The binder, a nanobody, covers a largely helical patch of sulfurtransferase TusB from unclassified Gammaproteobacteria, together with neighboring strands and a loop. The surface mixes nonpolar side chains with charged ones. None of these binders has been made or assayed, so all structures and effects on binding are predictions.

Target sequence: MTLHIITRSDTQSQSIHHCLSFIGENDILLFIEDGTYCILNNALSKQMHDKNIQCYYLQADLVARGLTTTNNTKVVDYRAFVTLTENHHPSQTWG

Starting binder sequence: DVQLQASGGGSVQAGGSLRLSCVASQNISYFVLMGWYRQVPGSQRERVALILKKGIDYAGSVEGRFTISRDNAKNSIYLQMNNLKPEDSAVYYCRALGRGVYWGQGTQVTVSS

Computed backbone of the complex, before any changes:
């Protein structure tokens, strides 16, 4: 089970698309920094849902960018983010 | 390829102070987080202090005594350790999260009673 960290938006980079072509169905996606803008792309959300991929968004980066969430959005604070990076090996950052 | 070099360990008496330094081989502004962990033989590494772009986290056992700081111009983070106690004795490791997880070599801290 691998943690994949996305730091760039889907309009800035192909990183999320490359990650999705590589990712396994038990892996975890975490969006931070400009990667949190991916929340606005419904096609990506559908793709991740269809692959049964758990996706998390860092709260501080959503707030800093004025991004709103729904009840279906998994949001983590800094403490939970740190715990994810400690408990999932190997970790990889895309961006 | 990222290299982290930790230094500043040593021996002090209880109540003393030490300052650890960790120098990165690349611009630390590219890291998602950096921080300090410590380990005594036979135990898992434990979190001591982390610095993120917009936040700092301390373990409860060191809060108020230790201060983490960052100097982007020197590609370094620091851990100022005050009022040291024997239970702070450990090997201290610098950690960074960027494209991967990177660990520095440890620096020994020994606090005698």
């Amino acid at each position: 089970m691998t943690l994949h960290i996305i730091t760039r938006s889907d309009t800035q980079s192909q990183s999320i698309h490359h990650c999705l072509s590589f990712i396994g169905e038990n892996d975890i996606l975490l969006f931070i920094e400009d990667g949190t803008y991916c929340i606005l792309n419904n096609a990506l959300s559908k793709q991740m849902h269809d692959k049964n991929i758990q996706c998390y968004y860092l709260q501080a980066d959503l707030v800093a960018r004025g991004l709103t969430t729904t009840n279906n959005t998994k949001v983590v604070d800094y403490r939970a983010f740190v715990t994810l990076t400690e408990n999932h090996h190997p970790s990889q950052t895309w961006g | 390829d990222v290299q982290l070099q930790a230094s500043g360990g040593g021996s002090v008496q209880a109540g003393g102070s030490l300052r650890l330094s960790c120098v990165a081989s690349q611009n630390i502004s590219y890291f998602v987080l950096m921080g300090w962990y410590r380990q005594v033989p036979g135990s898992q590494r434990e979190r001591v202090a982390l610095i993120l772009k917009k936040g700092i986290d301390y373990a409860g056992s060191v809060e108020g005594r230790f201060t983490i700081s960052r100097d982007n111009a020197k590609n370094s983070i620091y851990l100022q350790m005050n009022n040291l106690k024997p239970e702070d004795s450990a090997v201290y490791y610098c950690r960074a999260l960027g494209r991967g997880v990177y660990w520095g070599q440890g620096t020994q801290v020994t606090v005698s009673s």

Residues are numbered sequentially along each chain, not by an antibody scheme. Every mutation is in the binder, and each trial is compared with the parent sequence, the best design up to that point.

## Trial 1: G98A

G98A, in CDR3, is predicted to be neutral. Alanine keeps the backbone hydrogen bond that glycine makes to target T93, a bond that needs no particular side chain. Binder Y58 gains a backbone hydrogen bond to target R79, but the parent sequence stays.

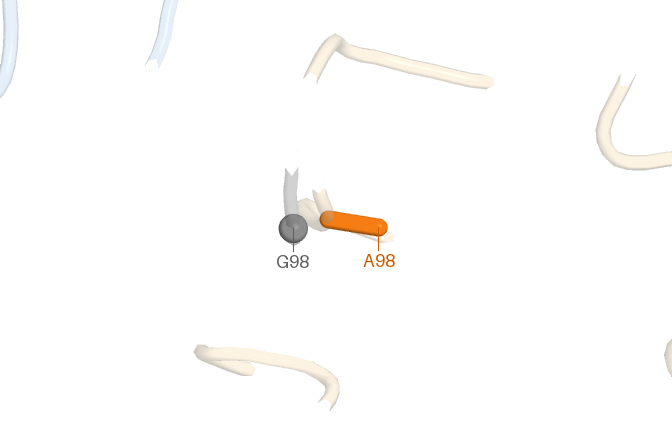
G98A, with no target residue near enough to draw; close-ups show the old side chain in gray, the new in orange and target residues in blue. In every panel, a dashed line is a polar contact in that particular model; only those that persist from model to model count as bonds in the text.

## Trial 2: R95W

At the base of CDR3, R95W is predicted to be damaging. The arginine hydrogen-bonds to the backbone of target T85, whereas the tryptophan variant cannot be placed reliably on the target. A rigid ring probably cannot reproduce the reach of arginine's polar tip.

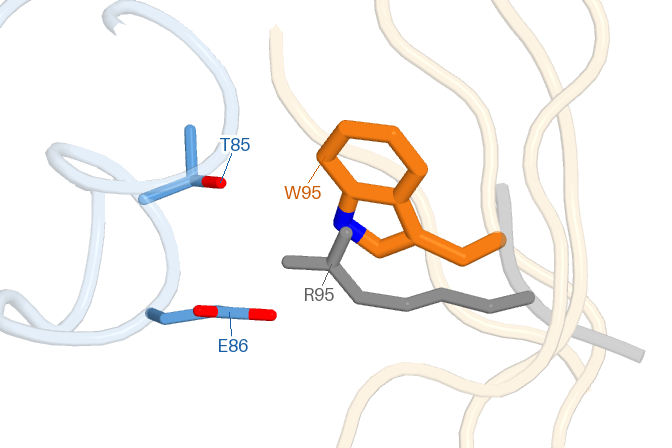
R95W beside target T85 and E86.

## Trial 3: L50F

The CDR2 mutation L50F is predicted to be strongly advantageous. Both side chains rest against target V82, and the broader phenyl ring plausibly covers it better. Binder R47 gains a hydrogen bond to target T83, binder K54 a backbone hydrogen bond to target Y78, and binder K53 closer contact with target E33, while binder V32 leaves target F81. The variant becomes the parent sequence.

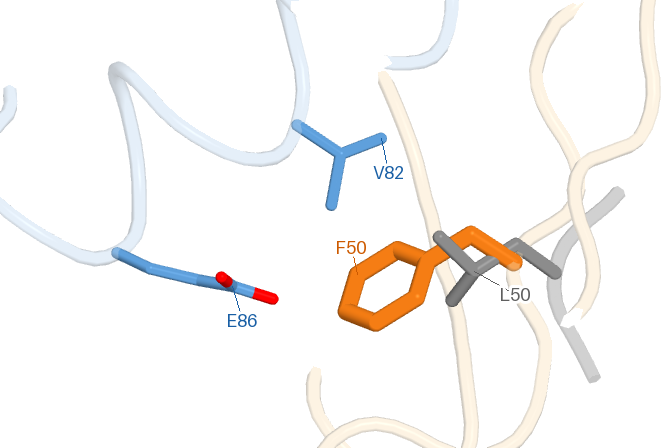
L50F with target V82 and E86.

## Trial 4: D57T

D57T, also in CDR2, is predicted to be deleterious. Aspartate lies against target R79 and forms a salt bridge with it; threonine contacts target Y78 instead. The missing charge pair is the likely cost. Binder L33 also moves from target F81 to V82.

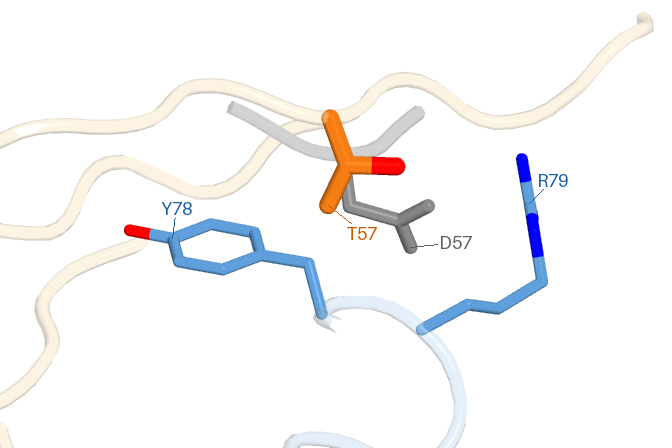
D57T near target Y78 and R79.

## Trial 5: G98L

In CDR3, G98L is predicted to be tolerated. The backbone bond to target T93 persists, and the leucine side chain finds no partner. Binder V32 and F50 pick up target F81 and Y78, respectively, while binder D57 and L97 lose packing with target R79 and T85. The parent sequence is unchanged.

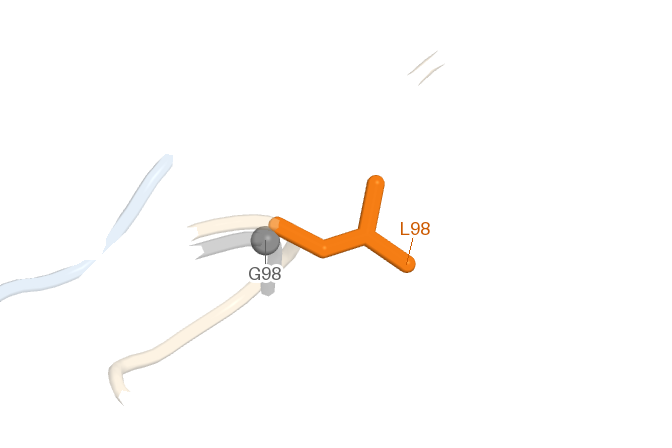
G98L, with no target residue close enough to be shown.

## Trial 6: R95F

For R95F, the predicted effect is severely damaging. In the parent sequence, the arginine lies along target T85 and hydrogen-bonds to both its backbone and its side chain. Phenylalanine can form neither bond and, like tryptophan, yields no dependable binding pose, suggesting that these polar contacts anchor CDR3.

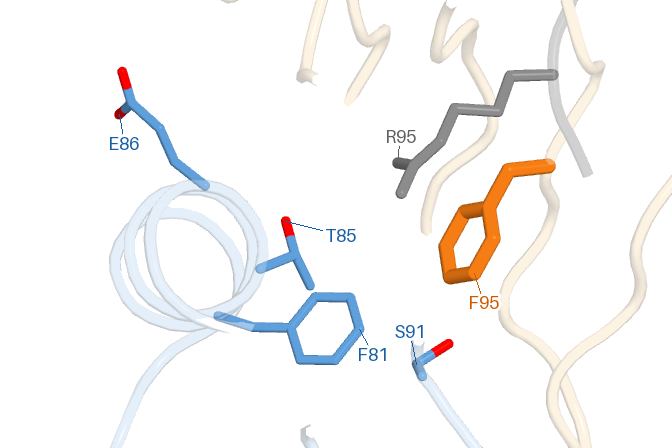
R95F among target F81, T85, E86 and S91.

## Trial 7: F50H

F50H is predicted to be strongly deleterious. Where phenylalanine sits against target V82, histidine only grazes V82 and E86. The binder shifts: its V32 trades target I32 for Y78 and F81, and its L33 trades target F81 for V82. A smaller, polar ring seems a poor cover for valine, making nonpolar bulk the likely requirement at this CDR2 position.

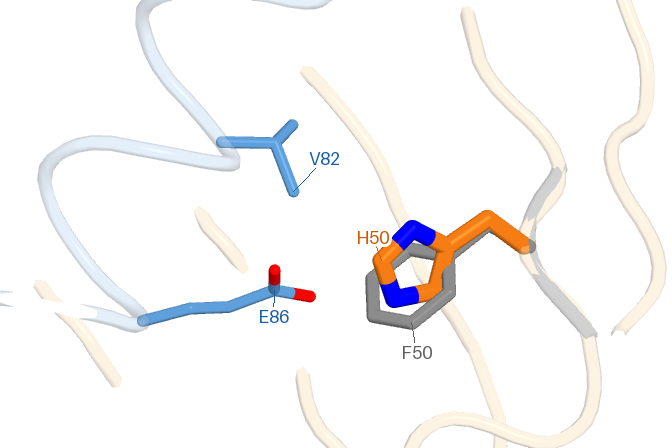
F50H with target V82 and E86, the old binder laid onto the new pose.

## Trial 8: D57S

A serine in CDR2, D57S, is predicted to be damaging. The salt bridge to target R79 disappears, serine holds no lasting contact, and binder L33 again slides from target F81 to V82. As with threonine, a hydroxyl appears unable to replace the negative charge.

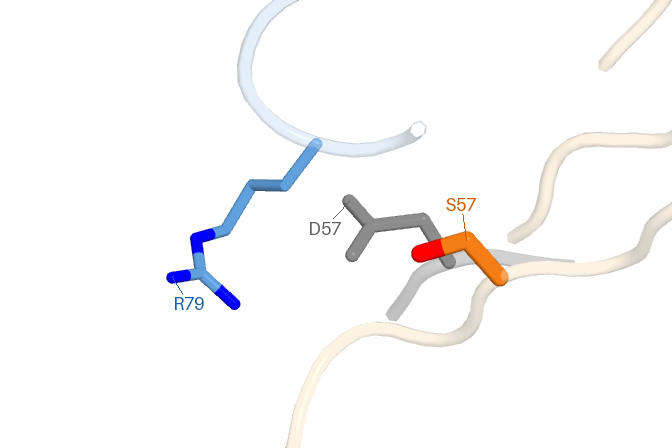
D57S next to target R79.

## Trial 9: G98P

G98P is predicted to be highly deleterious. The backbone hydrogen bond to target T93 remains, so the contacts do not explain the result. Since alanine and leucine are tolerated, proline may restrict the CDR3 backbone in a way they do not.

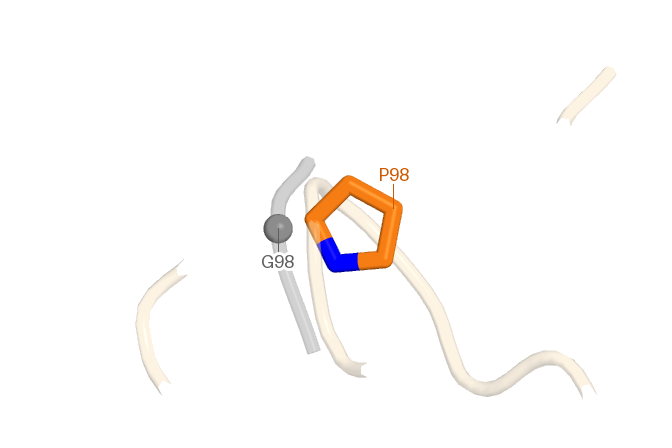
G98P, with no target residue within drawing range.

## Trial 10: L52D

Within CDR2, L52D is predicted to be severely damaging. Leucine nestles against target Y78 and F81; aspartate abandons both for a salt bridge with target R79. The pose shifts, rearranging the contacts of binder V32 and L33. The new charge pair apparently cannot repay the loss of nonpolar contact with the aromatic rings.

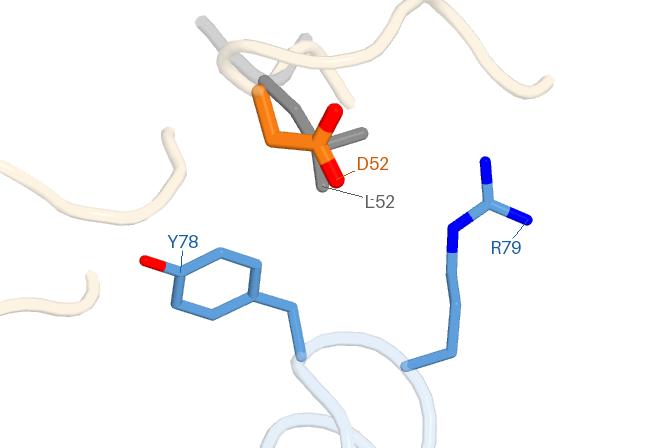
L52D with target Y78 and R79, the old binder superposed on the new pose.

## Trial 11: V32Q, L33P, D57Y

Together, V32Q and L33P in CDR1 and D57Y in CDR2 are predicted to be strongly deleterious. The original residues contact target I32, F81 and R79, respectively, and the variant has no trustworthy pose. Added polarity, a constrained backbone and a lost charge could each contribute, but their effects cannot be separated.

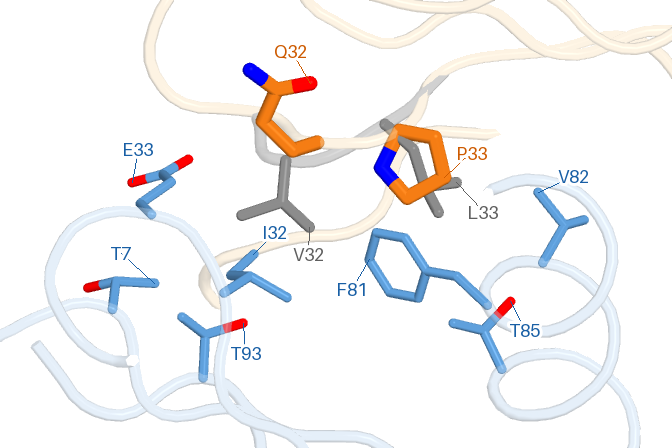
V32Q and L33P near target I32, F81 and V82, with the variant laid onto the parent's pose.

## Trial 12: K53R, K54Y, D57E

The CDR2 combination K53R, K54Y and D57E is predicted to be damaging. Arginine preserves lysine's salt bridge with target E33. Tyrosine loses the backbone hydrogen bond to target Y78 and only brushes the surface. Glutamate contacts Y78 instead of pairing with target R79, which suggests that length matters alongside charge, although no single mutation can be blamed.

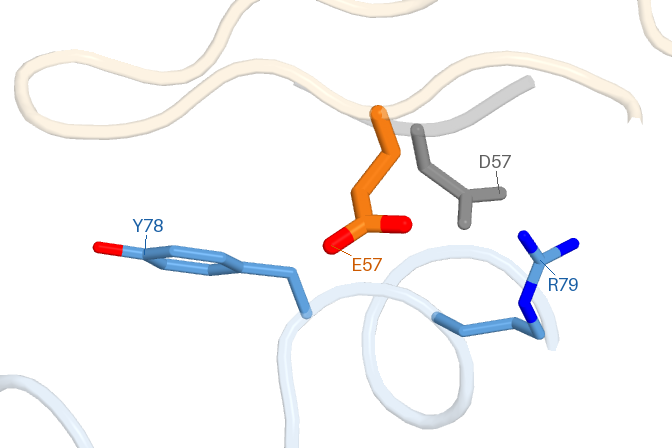
D57E beside target Y78 and R79.

## Trial 13: F50L, K53S, G98Y

Combining F50L and K53S in CDR2 with G98Y in CDR3 is predicted to be deleterious. Leucine retains only slight contact with target V82, serine loses the salt bridge to target E33, and tyrosine loses the backbone bond to target T93. The pose also shifts. Undoing L50F probably contributes, but its share is unresolved.

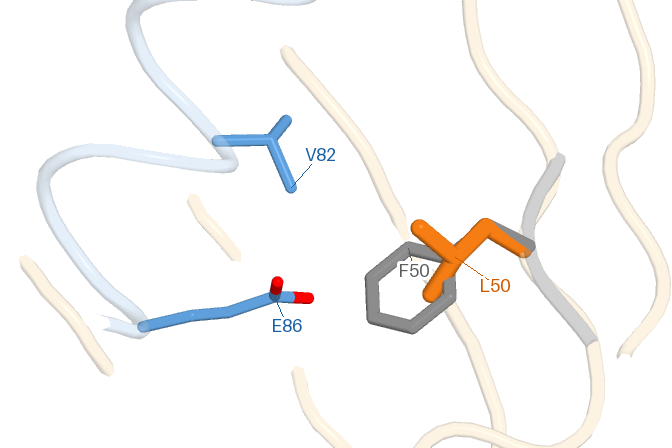
F50L with target V82 and E86, the old binder overlaid on the new pose.

## Trial 14: V32I, K53R, G55S

V32I in CDR1, with K53R and G55S in CDR2, is predicted to be beneficial. The isoleucine meets target F81, where valine met target I32. Arginine keeps the salt bridge to target E33, adds another to D61 and hydrogen-bonds to Y78. Serine settles against Y78, which glycine scarcely reached.

Elsewhere, binder L97 gains contact with target F81 as binder L33 loses it, and the hydrogen bonds from binder R47 to target T83 and binder K54 to target Y78 disappear. The credit belongs to the set, which is carried forward as the parent sequence.

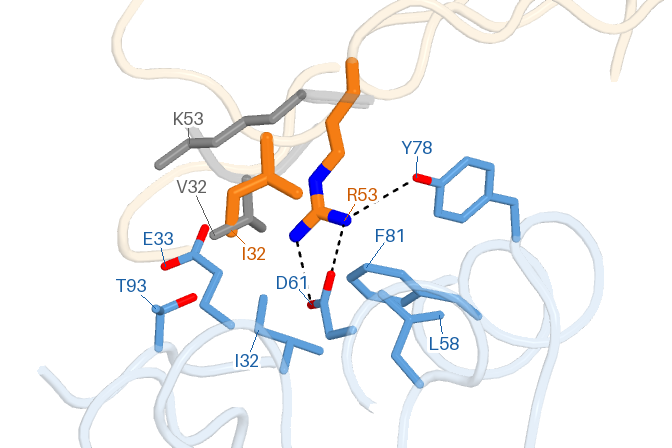
K53R and V32I with target I32, E33, D61, Y78 and F81.

## Trial 15: L52V, R53S, S55I

In CDR2, L52V, R53S and S55I are jointly predicted to be neutral. Valine still contacts target Y78 and F81, isoleucine takes over serine's contact with Y78, and binder I32 gains target T93. Serine 53 forfeits the salt bridges to target E33 and D61 and the hydrogen bond to Y78. Either these matter little or the new nonpolar contacts compensate. The parent sequence is retained.

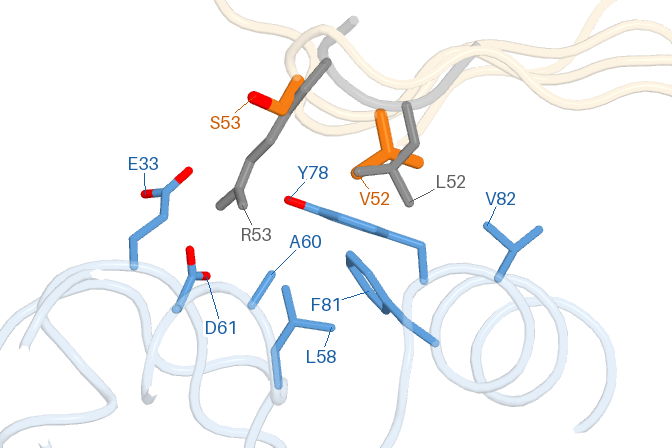
L52V and R53S near target E33, D61, Y78 and F81.

## Trial 16: L52H, R53I, D57Q

The CDR2 set L52H, R53I and D57Q is predicted to be highly damaging. Histidine keeps target Y78 but loses F81, isoleucine has no stable partner, and glutamine replaces the salt bridge to target R79 with a hydrogen bond and packing. Because the previous trial tolerates losing arginine's contacts, binder positions 52 and 57 are plausible causes, though neither is isolated.

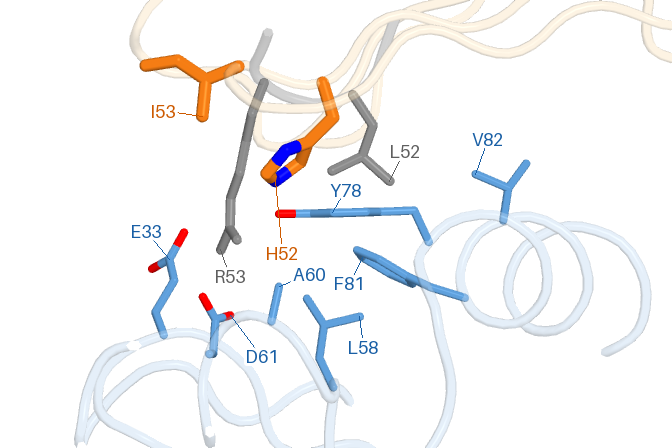
R53I and L52H near target E33, D61, Y78 and F81.

## Trial 17: L97R

In CDR3, L97R is predicted to be strongly deleterious. Leucine lies against target I5 and F81; arginine instead touches target T85 and hydrogen-bonds to S91 and T93. Binder R95 loses its packing with T85, and binder R99 its backbone bond to T93. The new polar contacts seem a poor exchange for a filled hydrophobic site.

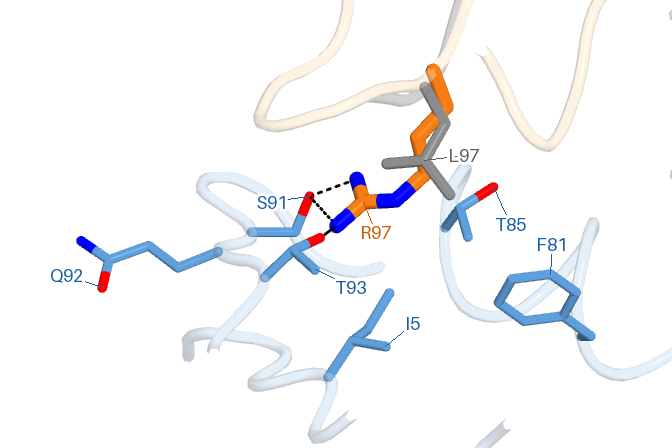
L97R among target I5, F81, T85, S91 and T93.

## Trial 18: L33I

The CDR1 mutation L33I is predicted to be advantageous. Leucine in the parent sequence contacts only target V82, whereas isoleucine reaches both F81 and V82. Branching nearer the backbone probably fits these adjacent nonpolar residues better. The mutation is kept.

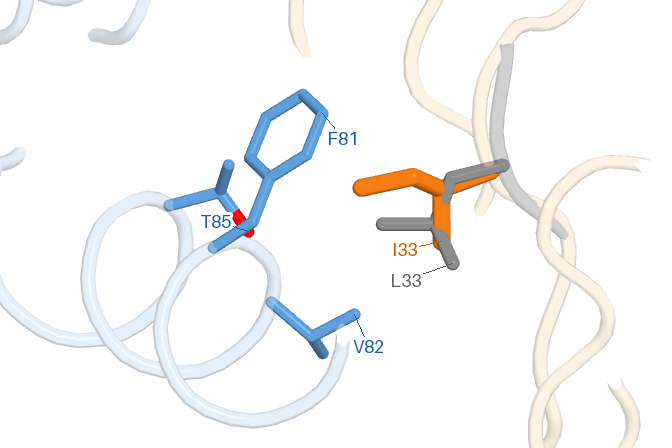
L33I with target F81, V82 and T85.

## What the target favors

The best design carries V32I, L33I, L50F, K53R and G55S. It is predicted to bind far better than the starting binder, with a confidently modelled interface.

Final binder sequence: DVQLQASGGGSVQAGGSLRLSCVASQNISYFIIMGWYRQVPGSQRERVAFILRKSIDYAGSVEGRFTISRDNAKNSIYLQMNNLKPEDSAVYYCRALGRGVYWGQGTQVTVSS

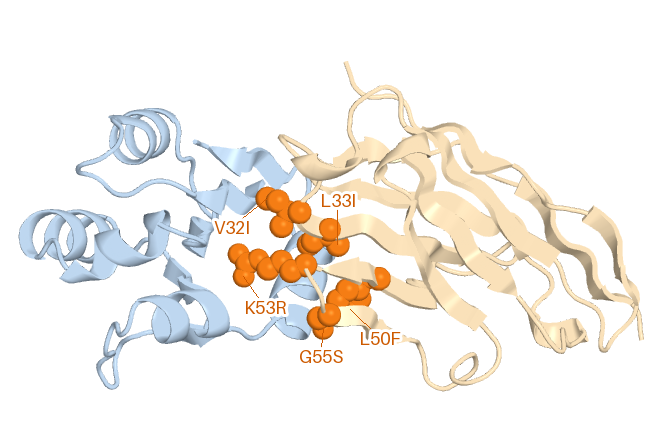
The final complex, with the target in pale blue, the binder in pale orange and side chains that differ from the start as orange spheres.

The predictions favor nonpolar coverage of target Y78, F81, V82 and I5. On the binder, this means phenylalanine at 50, isoleucine at 33, and aliphatic side chains at 32, 52 and 97. Histidine at 50 and charges at 52 or 97 are strongly disfavored, even when the charges find new polar partners.

Around this core, the predictions favor binder D57 opposite target R79 and binder R95 against target T85; small alcohols at 57 and aromatic rings at 95 fare worse. Binder framework residues Y37 and R47 engage target E86 in both the first and final designs but were never varied. Binder R53 pairs with target D61 in the final design, yet appears replaceable alongside other changes. Binder positions 98 and 99 hold target T93 through the backbone, and 98 accepts glycine, alanine or leucine, while proline there is best avoided.